# Substitutions in a nanobody designed against a MarR-type protein

## The starting interface

The starting design was a 113-residue nanobody (VHH) directed at an HTH marR-type domain-containing protein from Halolactibacillus. All structures and binding effects described here came from computation rather than measurement.

Target sequence: MVLYGHQVGQLSRTFKKVLNEQLQDSHLYAAQWGLVMFLYTEGPHTQKAIADYLKVEAPTLTRMVNRLNQEGWIQKEEGLDRRKRIIGLTDEAKEHYQAWKEISDKIEKKAIKGIAEEELAVFRQVAEKMIVNLDGDKRYGF

Starting nanobody: QVQLVESGGGLVQPGRSLRLSCAASGYSISKRPSAWYRQAPGKQRELVASIGGRGSTKYADSVKGRFTISRDNGKNTVYLQMNSLKPEDTAVYYCNVRLRKYWGQGTQVTVSS

Folding the sequences together gives this model.
């Protein structure tokens, strides 16, 4: 049986390794890029919403948030509902976002070099279906 | 228009020190990462040191404990203090901002006995 989870894990780690090498002078880690991109495109969100989007557990998200805050990339937003911890990008992060995106885009272009668009489209569809299958089946999580 | 002007390079004996400066104009280095790279003849340009917007620093293993990156926001200038210089530190040193988008023209450092 093919172990797609292991193969996807290897692909993910390969992307992160290459991205980390290109980000070492930016003081942002590849693992944090998804969070930054989400906040840039979707605006400020609660930690719970961010964790749900990233598919990470609360302790993992807390460590990411603390590190990003220490570097000055995110901040706690003052919202109307004080019971909710809202996080958004700082102005510094918003101004620097395009520089990170250019690096990320270059890596994506390198990764897809020589792969037909139709194959890439199938890959995206299959990946989304696998996520839906795993999210909708609670039998594995008790 | 972004300009980066490096200065402070020169010819020195092993064990000596140099301080490189990178004065920026058209771009504020305050609250943003800056970096020093170097390139020896026949080799690829490599990261030497970087400083984050809030002052965190990173160094290449080959220079840890000998080199110190710093920043003066008031002068819009990034520095590289290079102590205990070795012949293998010989290179053109480049200042860089915005993730390798803007580069200075470089300053030569030569360490020779």
């Amino acid at each position: 049986m093919v172990l797609y989870g292991h193969q996807v894990g290897q692909l993910s780690r390969t992307f992160k390794k290459v991205l980390n090498e290109q980000l070492q002078d930016s003081h942002l880690y590849a693992a944090q890029w998804g969070l930054v991109m989400f906040l840039y495109t979707e605006g400020p969100h609660t930690q719970k919403a961010i964790a749900d989007y990233l598919k990470v557990e609360a302790p993992t998200l807390t460590r990411m948030v603390n590190r990003l805050n220490q570097e000055g990339w995110i901040q706690k937003e003052e919202g109307l509902d004080r019971r909710k911890r809202i996080i958004g990008l700082t102005d510094e992060a918003k101004e620097h976002y395009q520089a990170w995106k250019e690096i990320s885009d270059k890596i994506e272009k390198k990764a897809i070099k020589g792969i037909a668009e139709e194959e890439l489209a199938v890959f995206r569809q299959v990946a989304e279906k696998m996520i839906v299958n795993l999210d909708g089946d609670k039998r594995y999580g008790f | 228009q972004v300009q980066l002007v490096e200065s402070g390079g020169g010819l020195v004996q092993p064990g000596r020190s140099l301080r490189l400066s990178c004065a920026a104009s058209g771009y504020s280095i305050s609250k943003r990462p800056s970096a020093w790279y170097r390139q020896a003849p026949g080799k690829q340009r490599e990261l030497v040191a970087s400083i984050g917007g809030r002052g965190s620093t990173k160094y290449a293993d080959s220079v840890k404990g000998r080199f110190t990156i710093s920043r003066d926001n008031g002068k819009n200038t990034v520095y590289l203090q290079m102590n205990s210089l070795k012949p293998e530190d010989t290179a053109v040193y480049y200042c860089n901002v915005r993730l390798r988008k803007y580069w200075g023209q470089g300053t030569q450092v030569t360490v020779s006995s």

Residues are numbered sequentially along each chain, not by an antibody scheme, and substitutions always refer to the nanobody.

CDR1 met the target's acidic E92 and E95 through salt bridges from K31 and R32, while its P33 rested against target W73. CDR2 hydrogen-bonded to target H27, E71 and the backbone of Q24, and framework residues Y37 and L47 lay against target D25. In CDR3, L99 covered target A99, W100 and I103, and R100 formed a salt bridge with target D25. Each mutant was made from, and compared with, the best design up to that point, called the working design.

## Contacts with the target's glutamates

The I29L/R54S mutant was predicted to bind better than the starting design. Neither isoleucine nor leucine at position 29 made a lasting target contact. In CDR2, R54 had lain against target E71 and G72, whereas serine both touched E71 and hydrogen-bonded to it. A short polar side chain may suit this site, although the two substitutions were not tested separately. Both entered the working design.

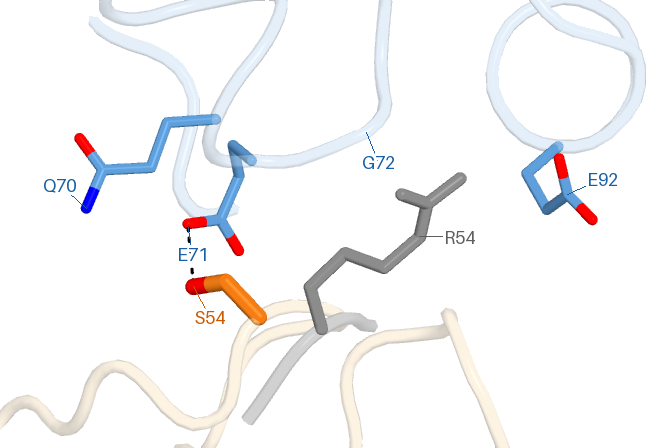
R54S beside target Q70, E71, G72 and E92, with the old side chain in gray, the new one in orange and target residues in blue. In every panel, a dashed line is a polar contact in that particular model; the description keeps to bonds found in a majority of the models.

R98L, in CDR3, also improved predicted binding and was retained. Arginine had only grazed target E95 and H96, while leucine settled against both. The nonpolar surfaces of these polar side chains apparently offered more to a compact hydrophobic residue than to a long, charged one.

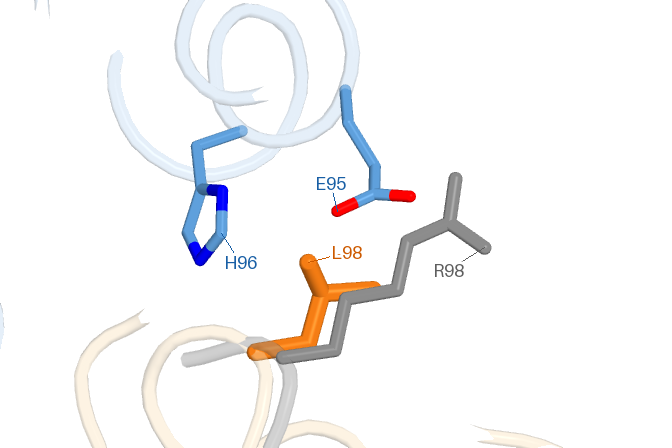
R98L with target E95 and H96.

## Around target D25 and the neighbouring helix

With S50K, the nanobody was predicted to bind far worse. S50 had sat against target D25 and hydrogen-bonded to target H27. The mutant could not be placed reliably, so its contacts were unknown, but lysine was probably too long for this site despite the nearby negative charge.

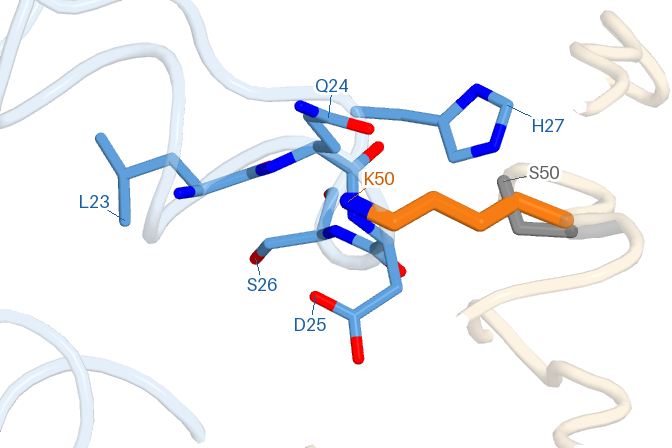
S50K near target D25, S26 and H27, with the mutant laid onto the earlier design's pose.

L99E/R100G was likewise predicted to bind far worse, and its position on the target was uncertain. It put a charge where leucine had covered target A99, W100 and I103, and removed the arginine that had bonded to target D25 and the backbone of Q22. Either change could have been costly.

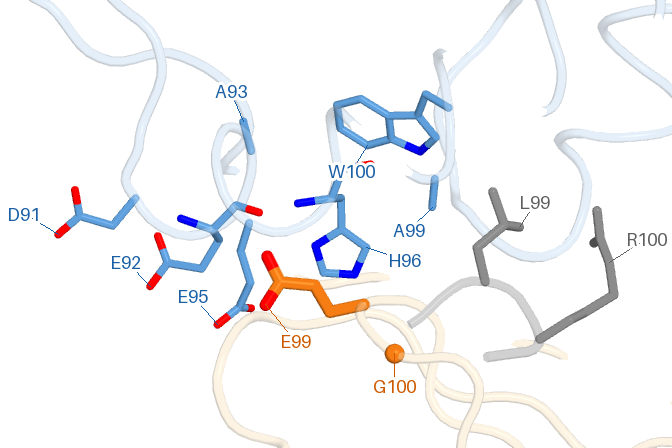
L99E/R100G near target E95, H96, A99 and W100, with the mutant laid onto the earlier design's pose.

## CDR2 beside target E71 and W73

G53P was predicted to bind better. Glycine had offered a backbone hydrogen bond to target E71. Proline gave this up but nestled against target E71 and W73, while the neighbouring S54 gained backbone hydrogen bonds to E71. The ring may have both supplied nonpolar contact and held the loop in a favorable shape. The working design now carried I29L/G53P/R54S/R98L.

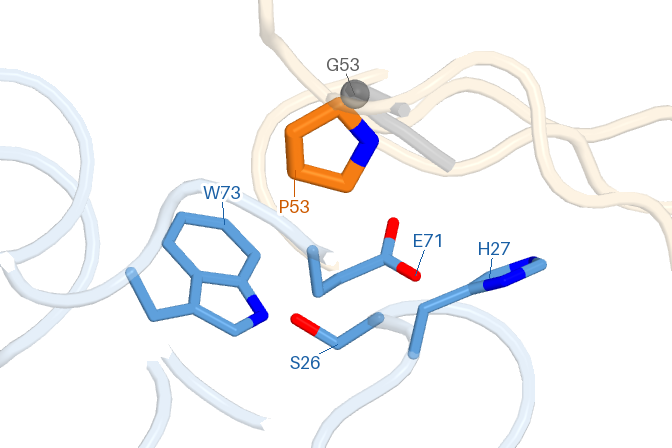
G53P with target S26, H27, E71 and W73.

## CDR1 and the target's E92–H96 face

Predicted binding was far worse for Y27N. Tyrosine had made only glancing contact with target E95 and H96, and asparagine merely brushed E95. Elsewhere, R32 lost contact with target E92, and P33 with target S26. This suggested that tyrosine mattered more for supporting CDR1 than for touching the target.

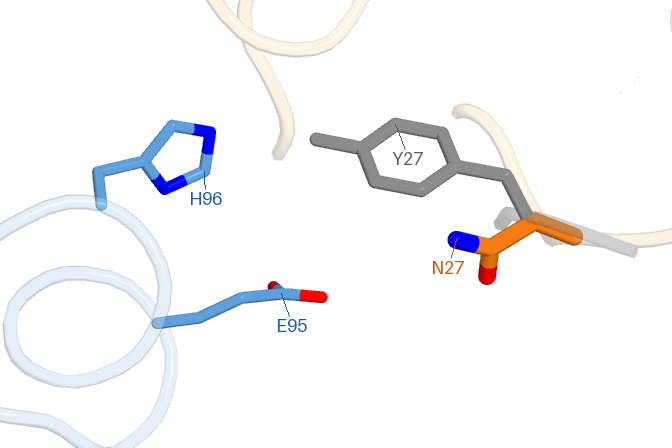
Y27N with target E95 and H96.

Y27R, too, was predicted to bind far worse. Arginine gained a salt bridge to target E95, but the same R32 and P33 contacts disappeared. The new charge pair apparently could not replace the support that tyrosine gave the loop.

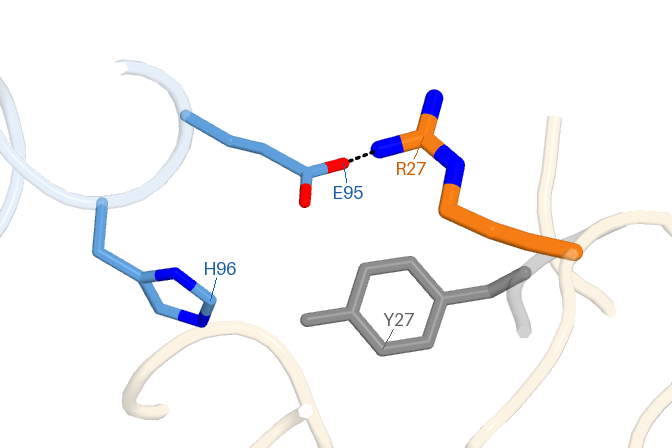
Y27R with target E95 and H96.

The double mutant Y27F/R100I was predicted to bind far worse. Neither new side chain kept a stable target contact. Isoleucine could not reproduce the bonds from R100 to target Q22 and D25, and R32 drew away from target E92 and H96. The pairing left open whether an aromatic ring alone would suffice at position 27.

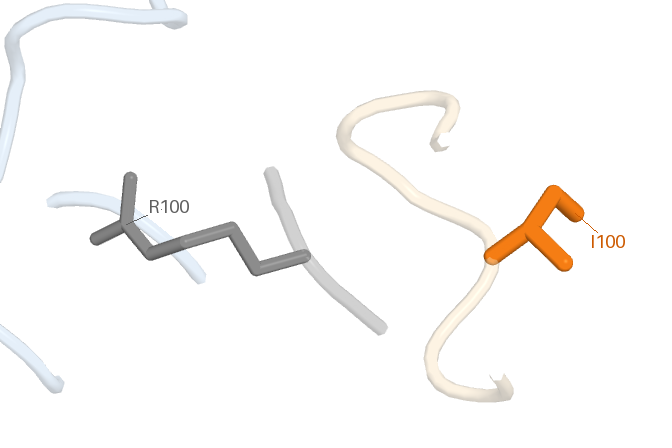
R100I, with the old binder laid onto the new pose and no target residue close enough to be drawn.

For Y27H/P33E, the prediction was worse binding. The new histidine only skimmed target E95. Glutamate preserved proline's contacts with target S26, W73 and H96, and added hydrogen bonds to target S26, H96 and the backbone of H27. These gains may have been outweighed by the cost of burying a charge, by the loss of tyrosine, or by both.

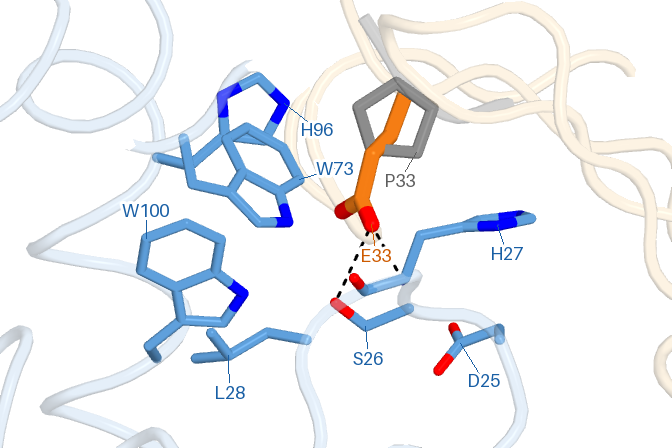
P33E among target residues including S26, H27, W73 and H96.

## CDR2 and CDR1 around target H27 and W73

T57R was predicted to bind about as well as the working design and was not adopted. Threonine and arginine each made only marginal contact with target H27, consistent with a position at the edge of the interface.

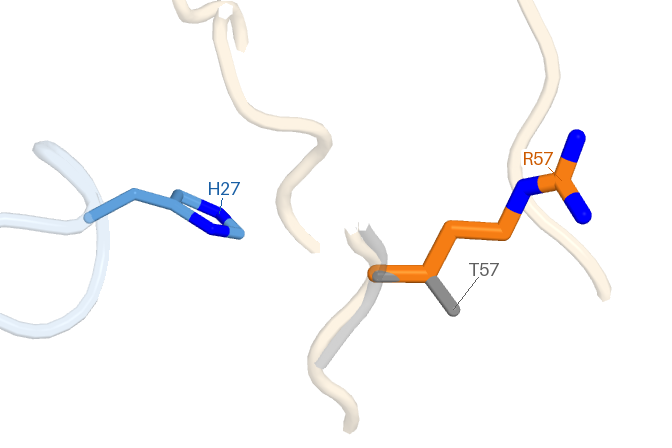
T57R with target H27.

S54D was predicted to bind worse. Aspartate still touched target E71 but lost all of serine's hydrogen bonds to it, and the bond from S56 to E71 also disappeared. Repulsion between the two carboxylates was a likely cause.

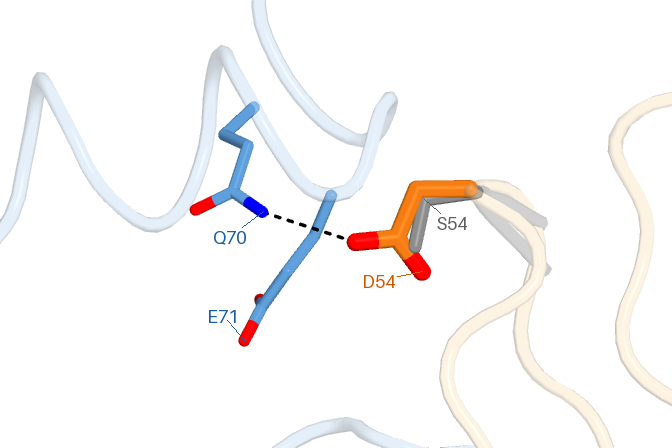
S54D with target Q70 and E71.

P33K gave far worse predicted binding, with no dependable placement on the target. Proline had fitted among target S26, W73 and H96. As with glutamate, a longer, charged side chain may have been poorly suited to this pocket, although only lysine was tested alone.

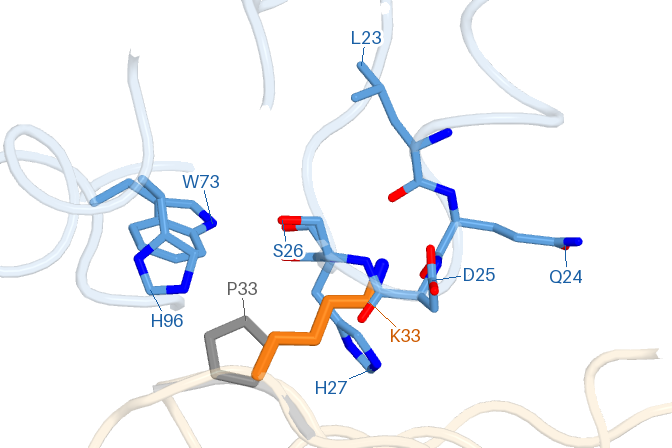
P33K near target S26, W73 and H96, with the mutant laid onto the earlier design's pose.

I51Y/P53L was predicted to bind far worse. Position 51 remained only loosely in touch with target H27. Leucine at 53 reached target G72, W73 and E92 and restored a backbone hydrogen bond to E71, but S54 lost its backbone-to-backbone bond with E71. Proline's shape may thus have mattered more than hydrophobic bulk, though the added tyrosine could also have disturbed the loop.

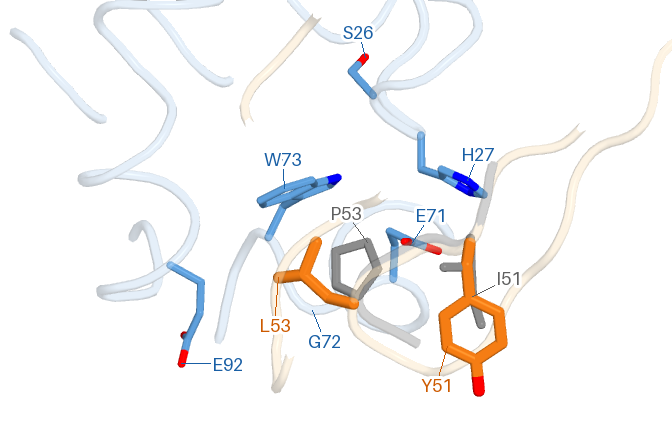
I51Y/P53L with target residues including H27, E71, G72, W73 and E92.

## Side chains facing target D25

The T57G/R100H mutant was predicted to bind far worse. Histidine touched and hydrogen-bonded to target D25 but lacked arginine's salt bridge and its bonds to target Q22. Glycine lost the slight contact with target H27, and S54 lost its backbone bonds to target E71. A weaker CDR3 anchor and a looser CDR2 were both plausible causes.

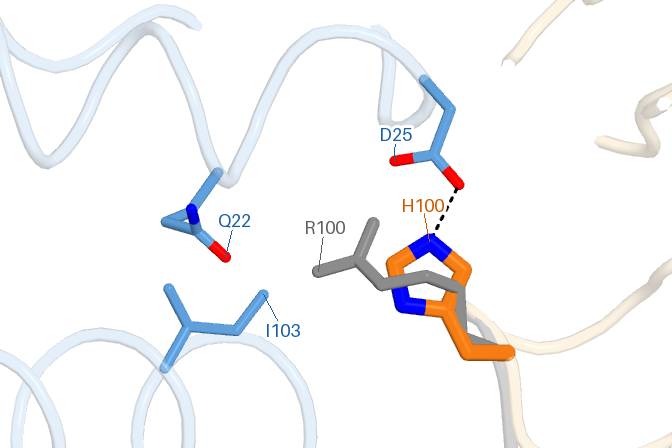
R100H with target Q22, D25 and I103.

S50N was also predicted to bind far worse. Asparagine retained serine's contacts with target D25 and H27 and added a hydrogen bond to the backbone of target Q24. However, Y37 no longer lay against target D25, and S54 lost its backbone bonds to target E71. Together with S50K, this suggested that even modest extra bulk here displaced neighbouring contacts.

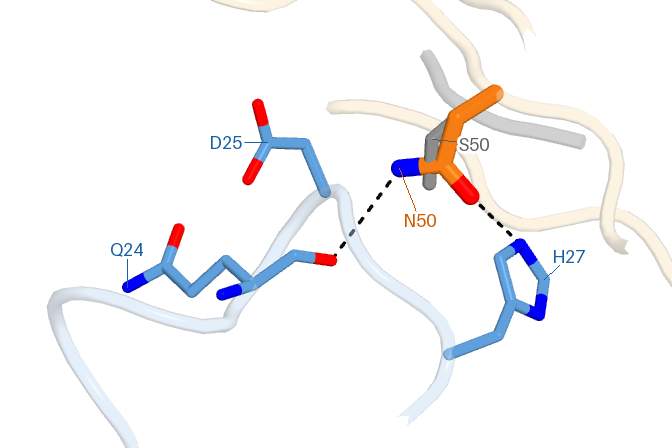
S50N with target Q24, D25 and H27.

## The complex as a whole

The best design overall carried I29L/G53P/R54S/R98L. It was predicted to bind far better than the starting design, with a confidently modelled interface.

Final nanobody: QVQLVESGGGLVQPGRSLRLSCAASGYSLSKRPSAWYRQAPGKQRELVASIGPSGSTKYADSVKGRFTISRDNGKNTVYLQMNSLKPEDTAVYYCNVLLRKYWGQGTQVTVSS

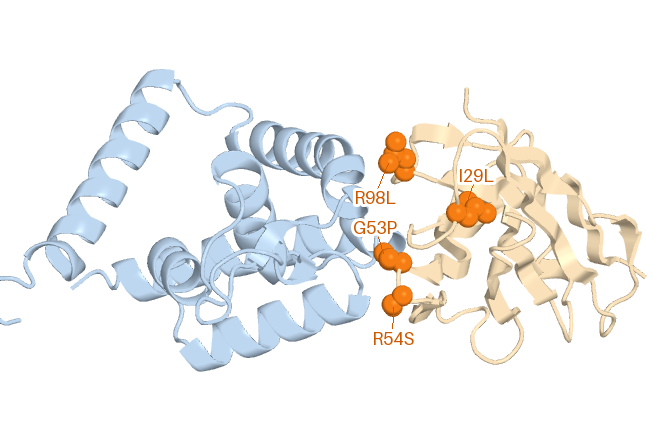
The final complex, with the target in pale blue, the nanobody in pale orange and side chains that differ from the start as orange spheres.

## What the predictions favored

Around target Q22–H27, the predictions favored a small serine at nanobody position 50 and a polar network from Y37, S56, K58 and R100. Target E71 and W73 were best matched by P53 and a neutral, hydrogen-bonding S54, with P33 against the tryptophan. Along the target's E92–I103 helix, R32 supplied a salt bridge, while L98 and L99 provided nonpolar contact. Y27 appeared worth keeping despite its slight direct contact. Every mutant that replaced L99 or R100 was predicted to bind far worse, although each carried a second change.

The predictions argued against larger side chains at position 50, charged ones at 33 and an acidic one at 54. An added hydrogen bond or salt bridge did not ensure better predicted binding when neighbouring contacts were lost.